# Variants of an antibody Fv modelled against CowN

The starting design is a 230-residue antibody Fv that sits on a largely helical, acid-rich face of the N(2)-fixation sustaining protein CowN from Denitrovibrio acetiphilus. All structures are models, and the effects on binding are predicted from them rather than measured.

Target sequence: MCNCKKNIKVDESYVSFKDIDCFENACLVIDNLLRILKEPKNTNAYWEKFIEKIPEAYYTRDSKKDPSEALLYLVCSCTSNIMELFEEIDDEEAIDAMSKCEQECC

Starting design: VH: QVQLVQSGAEVKKPGASVKVSCKASGYLFKMLQMEWVRQAPRQGLEWMGEIVVLPGTTRLNQKFKDRVTMTRDTSTSTVYMELSSLRSEDTAVYYCARGLPSITMDYWGQGTLVTVSS VL: DIVMTQTPLSLSVTPGQPASISCRSSQSLVDKRGFNALYWYLHKPGQPPQLLIYEVSKRDSGVPDRFSGSGSGTDFTLKISRVEAEDVGVYYCMQGREFPFTFGGGTKVEIK

Computed backbone of the complex, before any changes:
């Protein structure tokens, strides 16, 4: 019954079922990407345009504000470019985040 | 090189408003959030709120209710914080600091002293 | 609001000796990914605050390795293995887990 869903508001275990949370996986990729891009030497015109596509839902951490899954689509459609940057920097945490998101959600 | 340059010191009377600017250079302005933190004399640090530069969305400390407005101008890479209905306890140094959701306030402006006295 | 409690309020340290600063939060800082949003800042005289540590234990770029952070949940520690003259200032922990972000009351570190 639909009434059971009204109590989910406080329980994060219902975000995407407890095993895989693809919104959070995509957020973690963007977290690492932006940390790397805050150093000007790591950015270029491609990344400037990429940043403009990041949905507001990333900044609010609210998957309900991304019903079309635009954040996940953005990440999954750019996996080659993201991973290339992460590997060039040799950032192990970033590489792990992209790999996890790609395997579980792309 | 990253720089956050704030507007100069201000002296205000109670009931007035102050608008502090924070001009950013040396990084991708649009990717960031800008935080505002103040420090009253002999007090610790107090977070006032943030603006997410790209959408312009703000998150404000409820302590300030509707007295604080934060805006940005992407053409000049500048963020503004306006505090209205000033009181003597608003006397403080006001800092802007840049951040990301995962690592915040990693670079701070020089601070702007706002003095509220009759 | 999450209350952040720092101890001690001040430290007077002989150069070359270790220092340890405690920070406790009124509720857990663990997020749903298992990370703790705990930061350490240093406010040196005449300078704006600067980031030392983010995510409990990660040093910001350029921060010497004599600074280390540890802890989880509600109990966190900043250690300086050998205090130097340039380390003088007020140290603040901060939680970034939920709004409003809140700072500890500060710990003043001085050289004897």
């Amino acid at each position: 019954m639909c009434n059971c869903k009204k109590n989910i508001k406080v329980d994060e275990s219902y975000v995407s079922f407890k095993d895989i949370d693809c919104f959070e996986n995509a957020c973690l990729v963007i977290d690492n990407l932006l940390r790397i891009l805050k150093e000007p030497k790591n950015t270029n015109a491609y990344w400037e345009k990429f940043i403009e596509k990041i949905p507001e839902a990333y900044y609010t951490r609210d998957s309900k504000k991304d019903p079309s899954e635009a954040l996940l689509y953005l990440v999954c459609s750019c996996t080659s470019n993201i991973m290339e940057l992460f590997e060039e920097i040799d950032d192990e945490e970033a590489i792990d985040a992209m790999s996890k998101c790609e395997q579980e959600c792309c | 090189q990253v720089q956050l340059v704030q507007s100069g010191a201000e002296v205000k009377k109670p009931g007035a408003s102050v608008k502090v600017s924070c001009k950013a250079s040396g990084y991708l302005f649009k990717m960031l959030q800008m935080e505002w933190v103040r420090q009253a004399p002999r007090q610790g640090l107090e977070w006032m709120g943030e603006i997410v530069v790209l959408p312009g969305t703000t998150r404000l400390n409820q302590k300030f209710k509707d007295r604080v407005t934060m805006t940005r101008d992407t053409s000049t890479s500048t963020v503004y914080m306006e505090l209205s209905s000033l009181r003597s306890e608003d006397t403080a140094v006001y800092y802007c600091a840049r951040g990301l959701p995962s690592i915040t306030m990693d670079y701070w402006g020089q601070g702007t002293l706002v003095t509220v006295s009759s | 609001d999450i209350v952040m409690t720092q101890t001690p309020l001040s430290l007077s340290v002989t150069p070359g000796q270790p220092a340890s600063i405690s920070c406790r939060s009124s509720q857990s800082l663990v997020d749903k990914r298992g990370f703790n949003a705990l930061y350490w800042y240093l406010h040196k005289p005449g300078q704006p605050p600067q980031l030392l540590i983010y995510e409990v234990s990660k040093r910001d770029s350029g921060v010497p390795d004599r600074f280390s952070g540890s802890g989880s949940g509600t109990d966190f520690t900043l250690k300086i293995s050998r205090v130097e003259a340039e380390d003088v200032g007020v140290y603040y922990c901060m939680q970034g887990r939920e709004f409003p972000f809140t700072f500890g009351g500060g710990t003043k570190v001085e050289i004897k």

Binder residues carry the prefix H: (heavy chain) or L: (light chain), and target residues have none. Numbering is sequential along each chain and follows no antibody scheme.

H:Met31 lies against Leu34, Leu37, Lys38 and Ile51, with H:Leu100 also meeting Leu34. H:Gln33, H:Val52 and H:Pro101 gather around Tyr59, whose backbone accepts a hydrogen bond from H:Arg59. Salt bridges join H:Lys30 to Glu52, H:Asp106 to Lys38, and the light chain to Glu24, Asp31 and Glu93. Each mutant is made from and compared with the reference, the best design so far.

1. H:T57R with H:R59I and L:F35M greatly reduces predicted binding. H:Arg57 replaces a hydrogen bond to Glu56 with a salt bridge, but also approaches the positive Lys65. H:Ile59 cannot supply the bond to the Tyr59 backbone, and H:Met31 loses its own bond to that residue. These costs may outweigh the new charge pair.

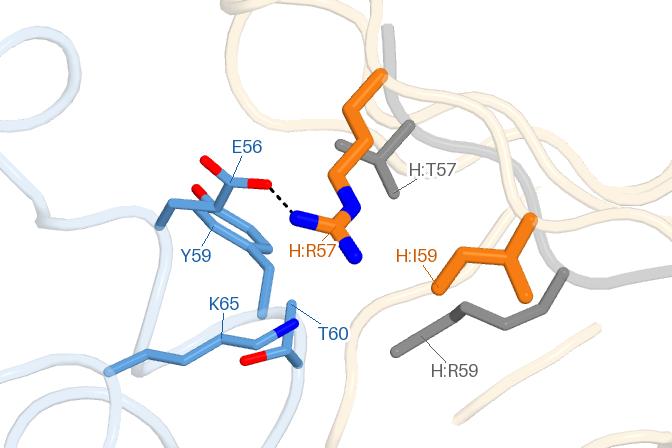
H:T57R and H:R59I near Glu56, Tyr59 and Lys65, with old side chains gray, new ones orange and target residues blue. These views use one predicted model apiece and draw its polar contacts as dashes; some don't hold up in repeat predictions, and the text doesn't count them.

2. L:R33N leaves predicted binding essentially unchanged. The arginine pairs with Glu24 and Asp31 but lies close to Arg61, whereas asparagine hydrogen-bonds to Glu24 and rests against Leu28. The new contacts and relief from repulsion plausibly offset the lost salt bridges. The edit is not kept here.

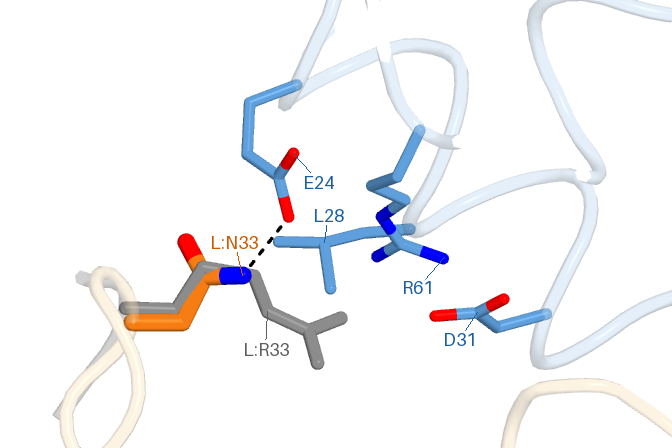
L:R33N with Glu24, Leu28, Asp31 and Arg61.

3. The mutant carrying H:K30N, H:M31I and H:L100F ranks far lower. H:Asn30 gives up the Glu52 salt bridge. The shorter, branched H:Ile31 still meets Leu37 and Ile51 but loses Leu34, Lys38 and the backbone hydrogen bond to Tyr59. H:Phe100 reaches both Leu34 and Lys38, apparently without making up the difference.

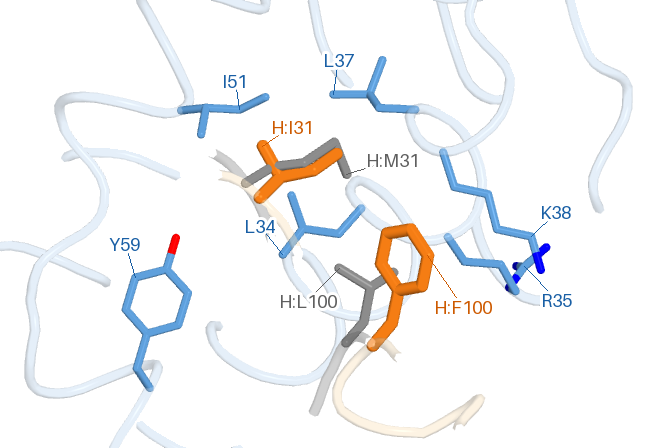
H:M31I and H:L100F beside Leu34, Leu37, Lys38 and Ile51.

4. Combining H:L100I, L:K58R and L:D60E is computed to be unfavorable. L:Arg58 keeps the Glu93 salt bridge and L:Glu60 adds one to Lys38. However, H:Ile100 contacts Lys38 in place of Leu34, and both H:Gln33 and H:Pro101 come away from Tyr59. Looser packing around this tyrosine may cost more than the added bridge returns.

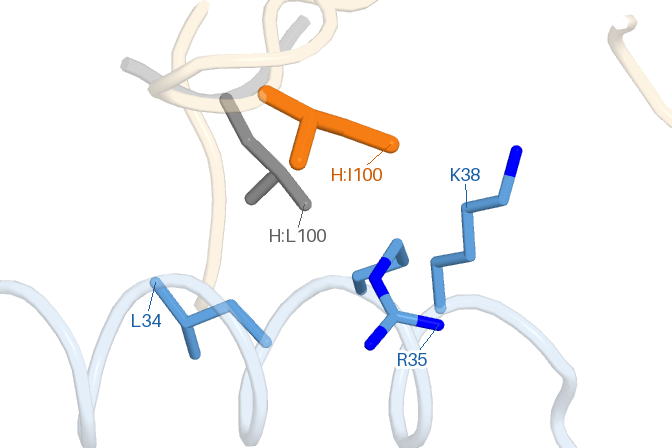
H:L100I with Leu34, Arg35 and Lys38.

5. With H:S102R, L:V30Q and L:R33N, predicted binding is improved, and this mutant becomes the reference. Where serine simply rests against Asp31, H:Arg102 forms salt bridges to Asp31 and Glu93. L:Asn33 behaves as in mutant 2, and L:Gln30 makes no lasting contact. Elsewhere, L:Phe35 settles against Leu28 and L:Asp60 pairs with Lys38. One reading is that the heavy chain takes over the Asp31 pairing that the light chain releases.

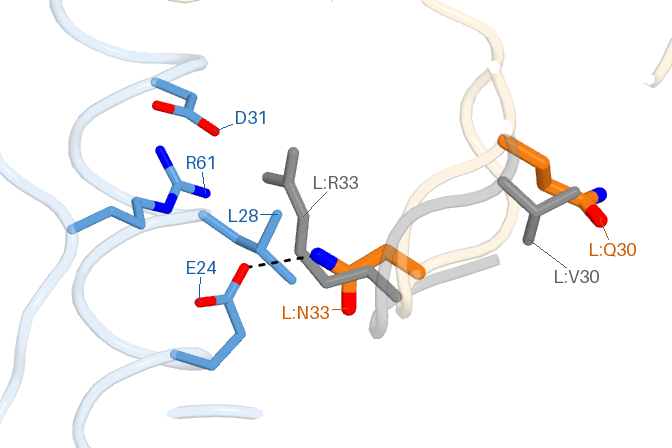
L:R33N and L:V30Q, shown with Glu24, Leu28, Asp31 and Arg61.

6. Together, H:M31I, H:T104I and L:N33Y are predicted to impair binding. H:Ile31 again misses Leu34, suggesting that the reach of methionine matters. L:Tyr33 hydrogen-bonds to Asp21 instead of Glu24 and leaves Leu28, while H:Ile104 stays clear of the target. Either loss of hydrophobic contact could contribute.

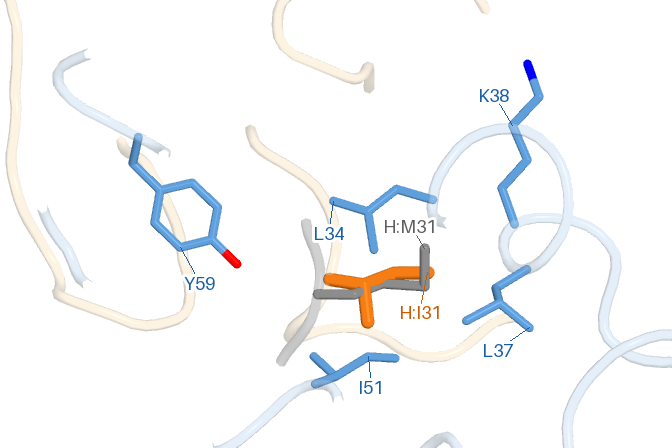
H:M31I among Leu34, Leu37, Lys38, Ile51 and Tyr59.

7. The single edit H:L32Y ranks higher and is carried forward. The leucine has no stable contact with the target, and the tyrosine only grazes Lys38. An unfavorable approach of L:Glu55 to Glu93 also disappears, but the direct contacts do not explain the gain.

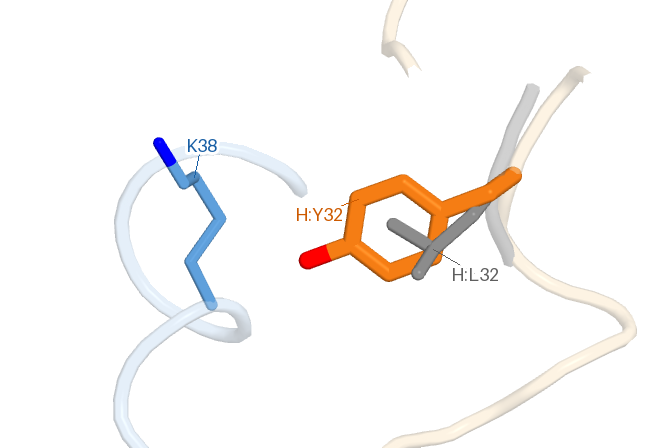
H:L32Y next to Lys38.

8. L:K58R is computed to be about neutral and is not retained. Either side chain pairs with Glu93, as expected of an exchange that conserves charge. The arginine also comes near Arg35, and light-chain packing on Leu28 is lost, with little net effect.

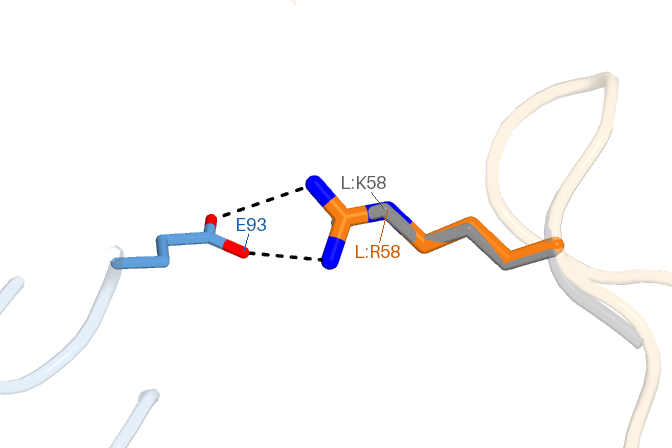
L:K58R next to Glu93.

9. Predicted binding is reduced by H:L28R, H:M31Y and L:K32S in combination. H:Arg28 gains a salt bridge to Glu48, but L:Ser32 forfeits the one that lysine makes to Asp21 in the reference. H:Tyr31 extends toward Thr43 and Glu48, giving up Leu34 and the backbone bond to Tyr59. A rigid ring may fit this patch less well than flexible methionine.

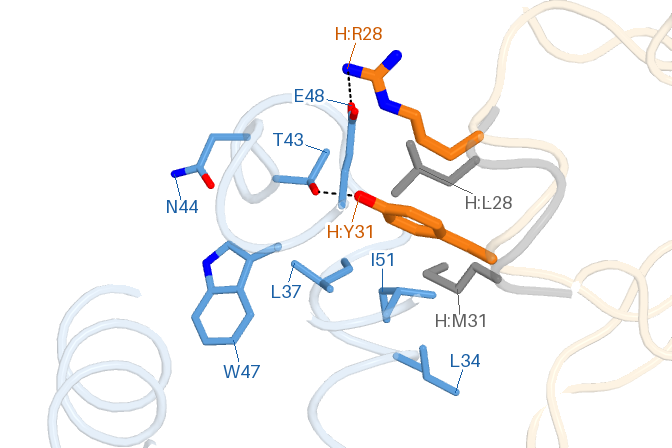
H:M31Y and H:L28R with Leu34, Leu37, Thr43, Glu48 and Ile51.

10. The mutant with H:L54W, H:R59S and L:K32R ranks lower. Despite its size, H:Trp54 only brushes Glu52, against which the leucine sits, and H:Lys30 loses its salt bridge there. H:Ser59 reaches neither Tyr59 nor Thr60. L:Arg32 pairs with Asp19 as well as Asp21, which seems too little to repay the heavy-chain losses.

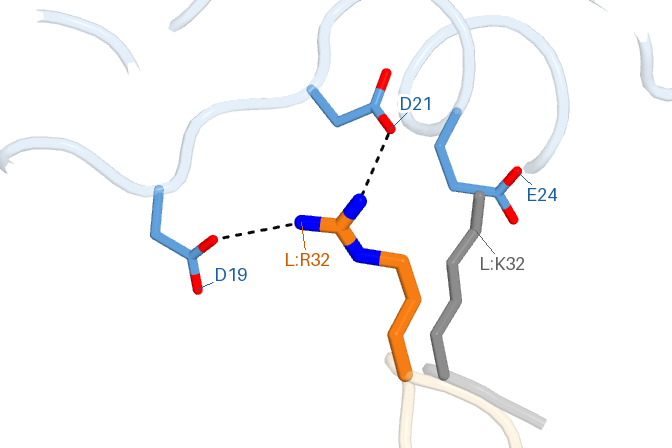
L:K32R with Asp19, Asp21 and Glu24.

11. After the reversion H:R102S, predicted binding is about the same, and the reference keeps its arginine. Serine still touches Asp31 but cannot form the salt bridge. That bridge thus appears dispensable in this background, which cautions against crediting the gain in mutant 5 to H:Arg102 alone.

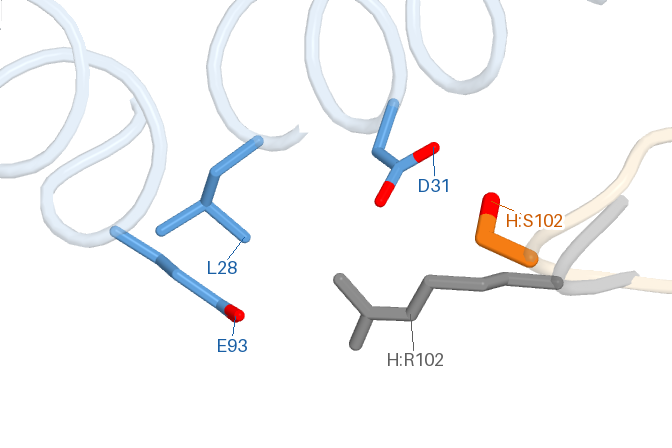
H:R102S with Leu28, Asp31 and Glu93.

12. H:Q33L, H:T57S and L:R97L together rank level with the reference and are not adopted. H:Leu33 lies against Tyr59 as glutamine does, and H:Ser57 retains a hydroxyl for the hydrogen bond to Glu56. Neither L:Arg97 nor its replacement engages the target. The preserved roles probably account for the similar result.

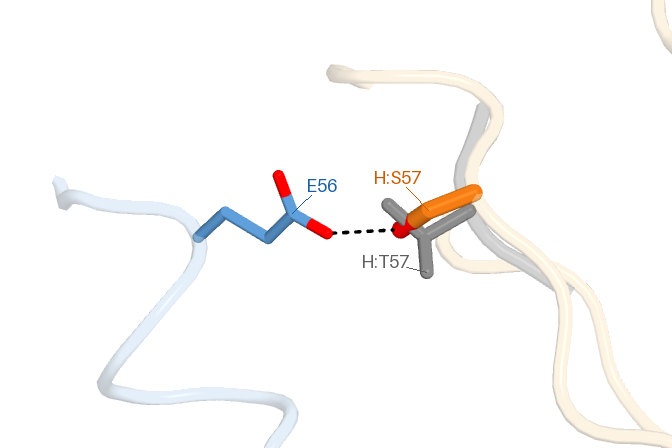
H:T57S next to Glu56.

13. The set H:Y32E, H:Q33W and H:P55R is computed to be strongly unfavorable. Locally the edits look reasonable: H:Glu32 pairs with Lys38, H:Trp33 stays on Tyr59, and H:Arg55 trades contact with Glu56 for Tyr59 and a bond to the Ile54 backbone. Yet the hydrogen bonds from H:Met31 to Tyr59 and from H:Thr57 to Glu56 are lost, and H:Arg59 nears Lys65. The bulkier residues may displace their neighbors, and removing H:Tyr32 may forfeit its earlier benefit.

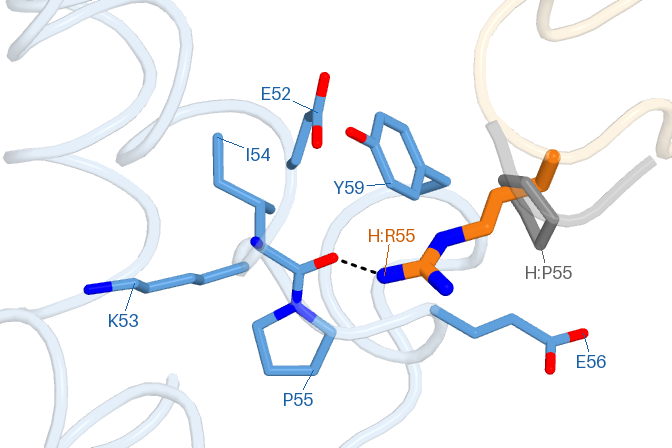
H:P55R alongside Ile54, Pro55, Glu56 and Tyr59.

14. H:R59N with H:P101F and H:D106E is predicted to impair binding severely. The mutant cannot be placed reliably on the target, so its contacts offer no explanation. In the reference, H:Arg59 bonds to the Tyr59 backbone, H:Pro101 fits against Tyr58 and Tyr59, and H:Asp106 pairs with Lys38. The edits put all of these at risk at once.

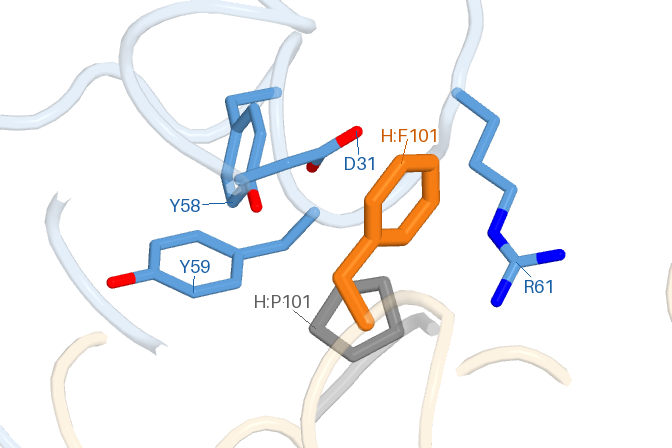
H:P101F, shown with Asp31, Tyr58, Tyr59 and Arg61.

15. H:Q33L, H:P55H and L:D60E slightly improve predicted binding, and all three are kept. H:Leu33 preserves the Tyr59 contact and L:Glu60 the Lys38 salt bridge. Whereas proline meets only Glu56, H:His55 hydrogen-bonds to the backbone of Ile54 and Glu56 and lies against Pro55, Glu56 and Tyr59. Its compact polar ring is a plausible source of the gain, though no mutant isolates it.

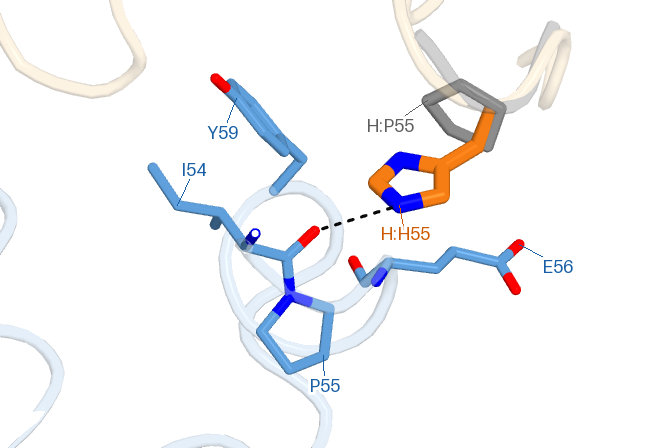
H:P55H alongside Ile54, Pro55, Glu56 and Tyr59.

Mutant 15 is the best design overall, with a confidently modelled interface and predicted binding far better than at the start. It carries H:L32Y, H:Q33L, H:P55H, H:S102R, L:V30Q, L:R33N and L:D60E.

Final design: VH: QVQLVQSGAEVKKPGASVKVSCKASGYLFKMYLMEWVRQAPRQGLEWMGEIVVLHGTTRLNQKFKDRVTMTRDTSTSTVYMELSSLRSEDTAVYYCARGLPRITMDYWGQGTLVTVSS VL: DIVMTQTPLSLSVTPGQPASISCRSSQSLQDKNGFNALYWYLHKPGQPPQLLIYEVSKRESGVPDRFSGSGSGTDFTLKISRVEAEDVGVYYCMQGREFPFTFGGGTKVEIK

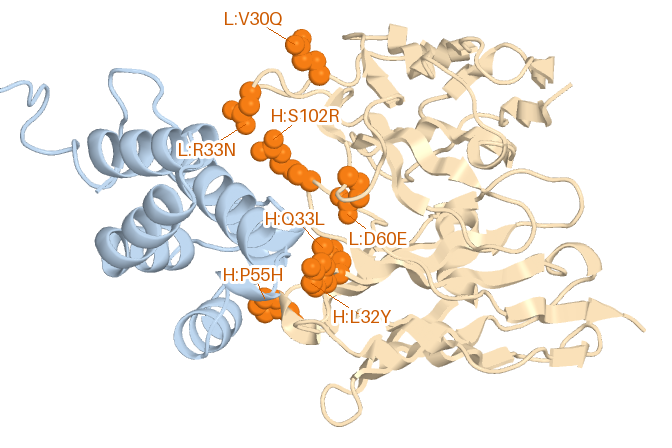
The final complex, with the target pale blue, the binder pale orange and side chains that differ from the start as orange spheres.

Against CowN, the predictions favor a binder that covers the Leu34, Leu37 and Ile51 patch and encloses Tyr59. The patch suits flexible H:Met31 and aliphatic H:Leu100. Tyr59 suits modest side chains (H:Val52, H:Pro101, and H:Gln33 or H:Leu33), with the long donor H:Arg59 reaching its backbone. Every mutant replacing H:Met31, H:Arg59 or H:Leu100 ranks lower, although each carries other edits too. H:Tyr32 is favored despite little direct contact, and H:His55 more tentatively.

Around this core, the favored designs offer Glu56 a small hydroxyl residue (H:Thr57, with serine tolerated) and match charges: H:Lys30 to Glu52, L:Lys32 to Asp21, L:Lys58 to Glu93, and H:Asp106 and L:Glu60 to Lys38. Added salt bridges alone are no dependable route to better predicted binding, even on this acidic surface. The predictions argue against bulky or charged replacements that gain such a pair at the expense of packing on Leu34 or the contacts around Tyr59.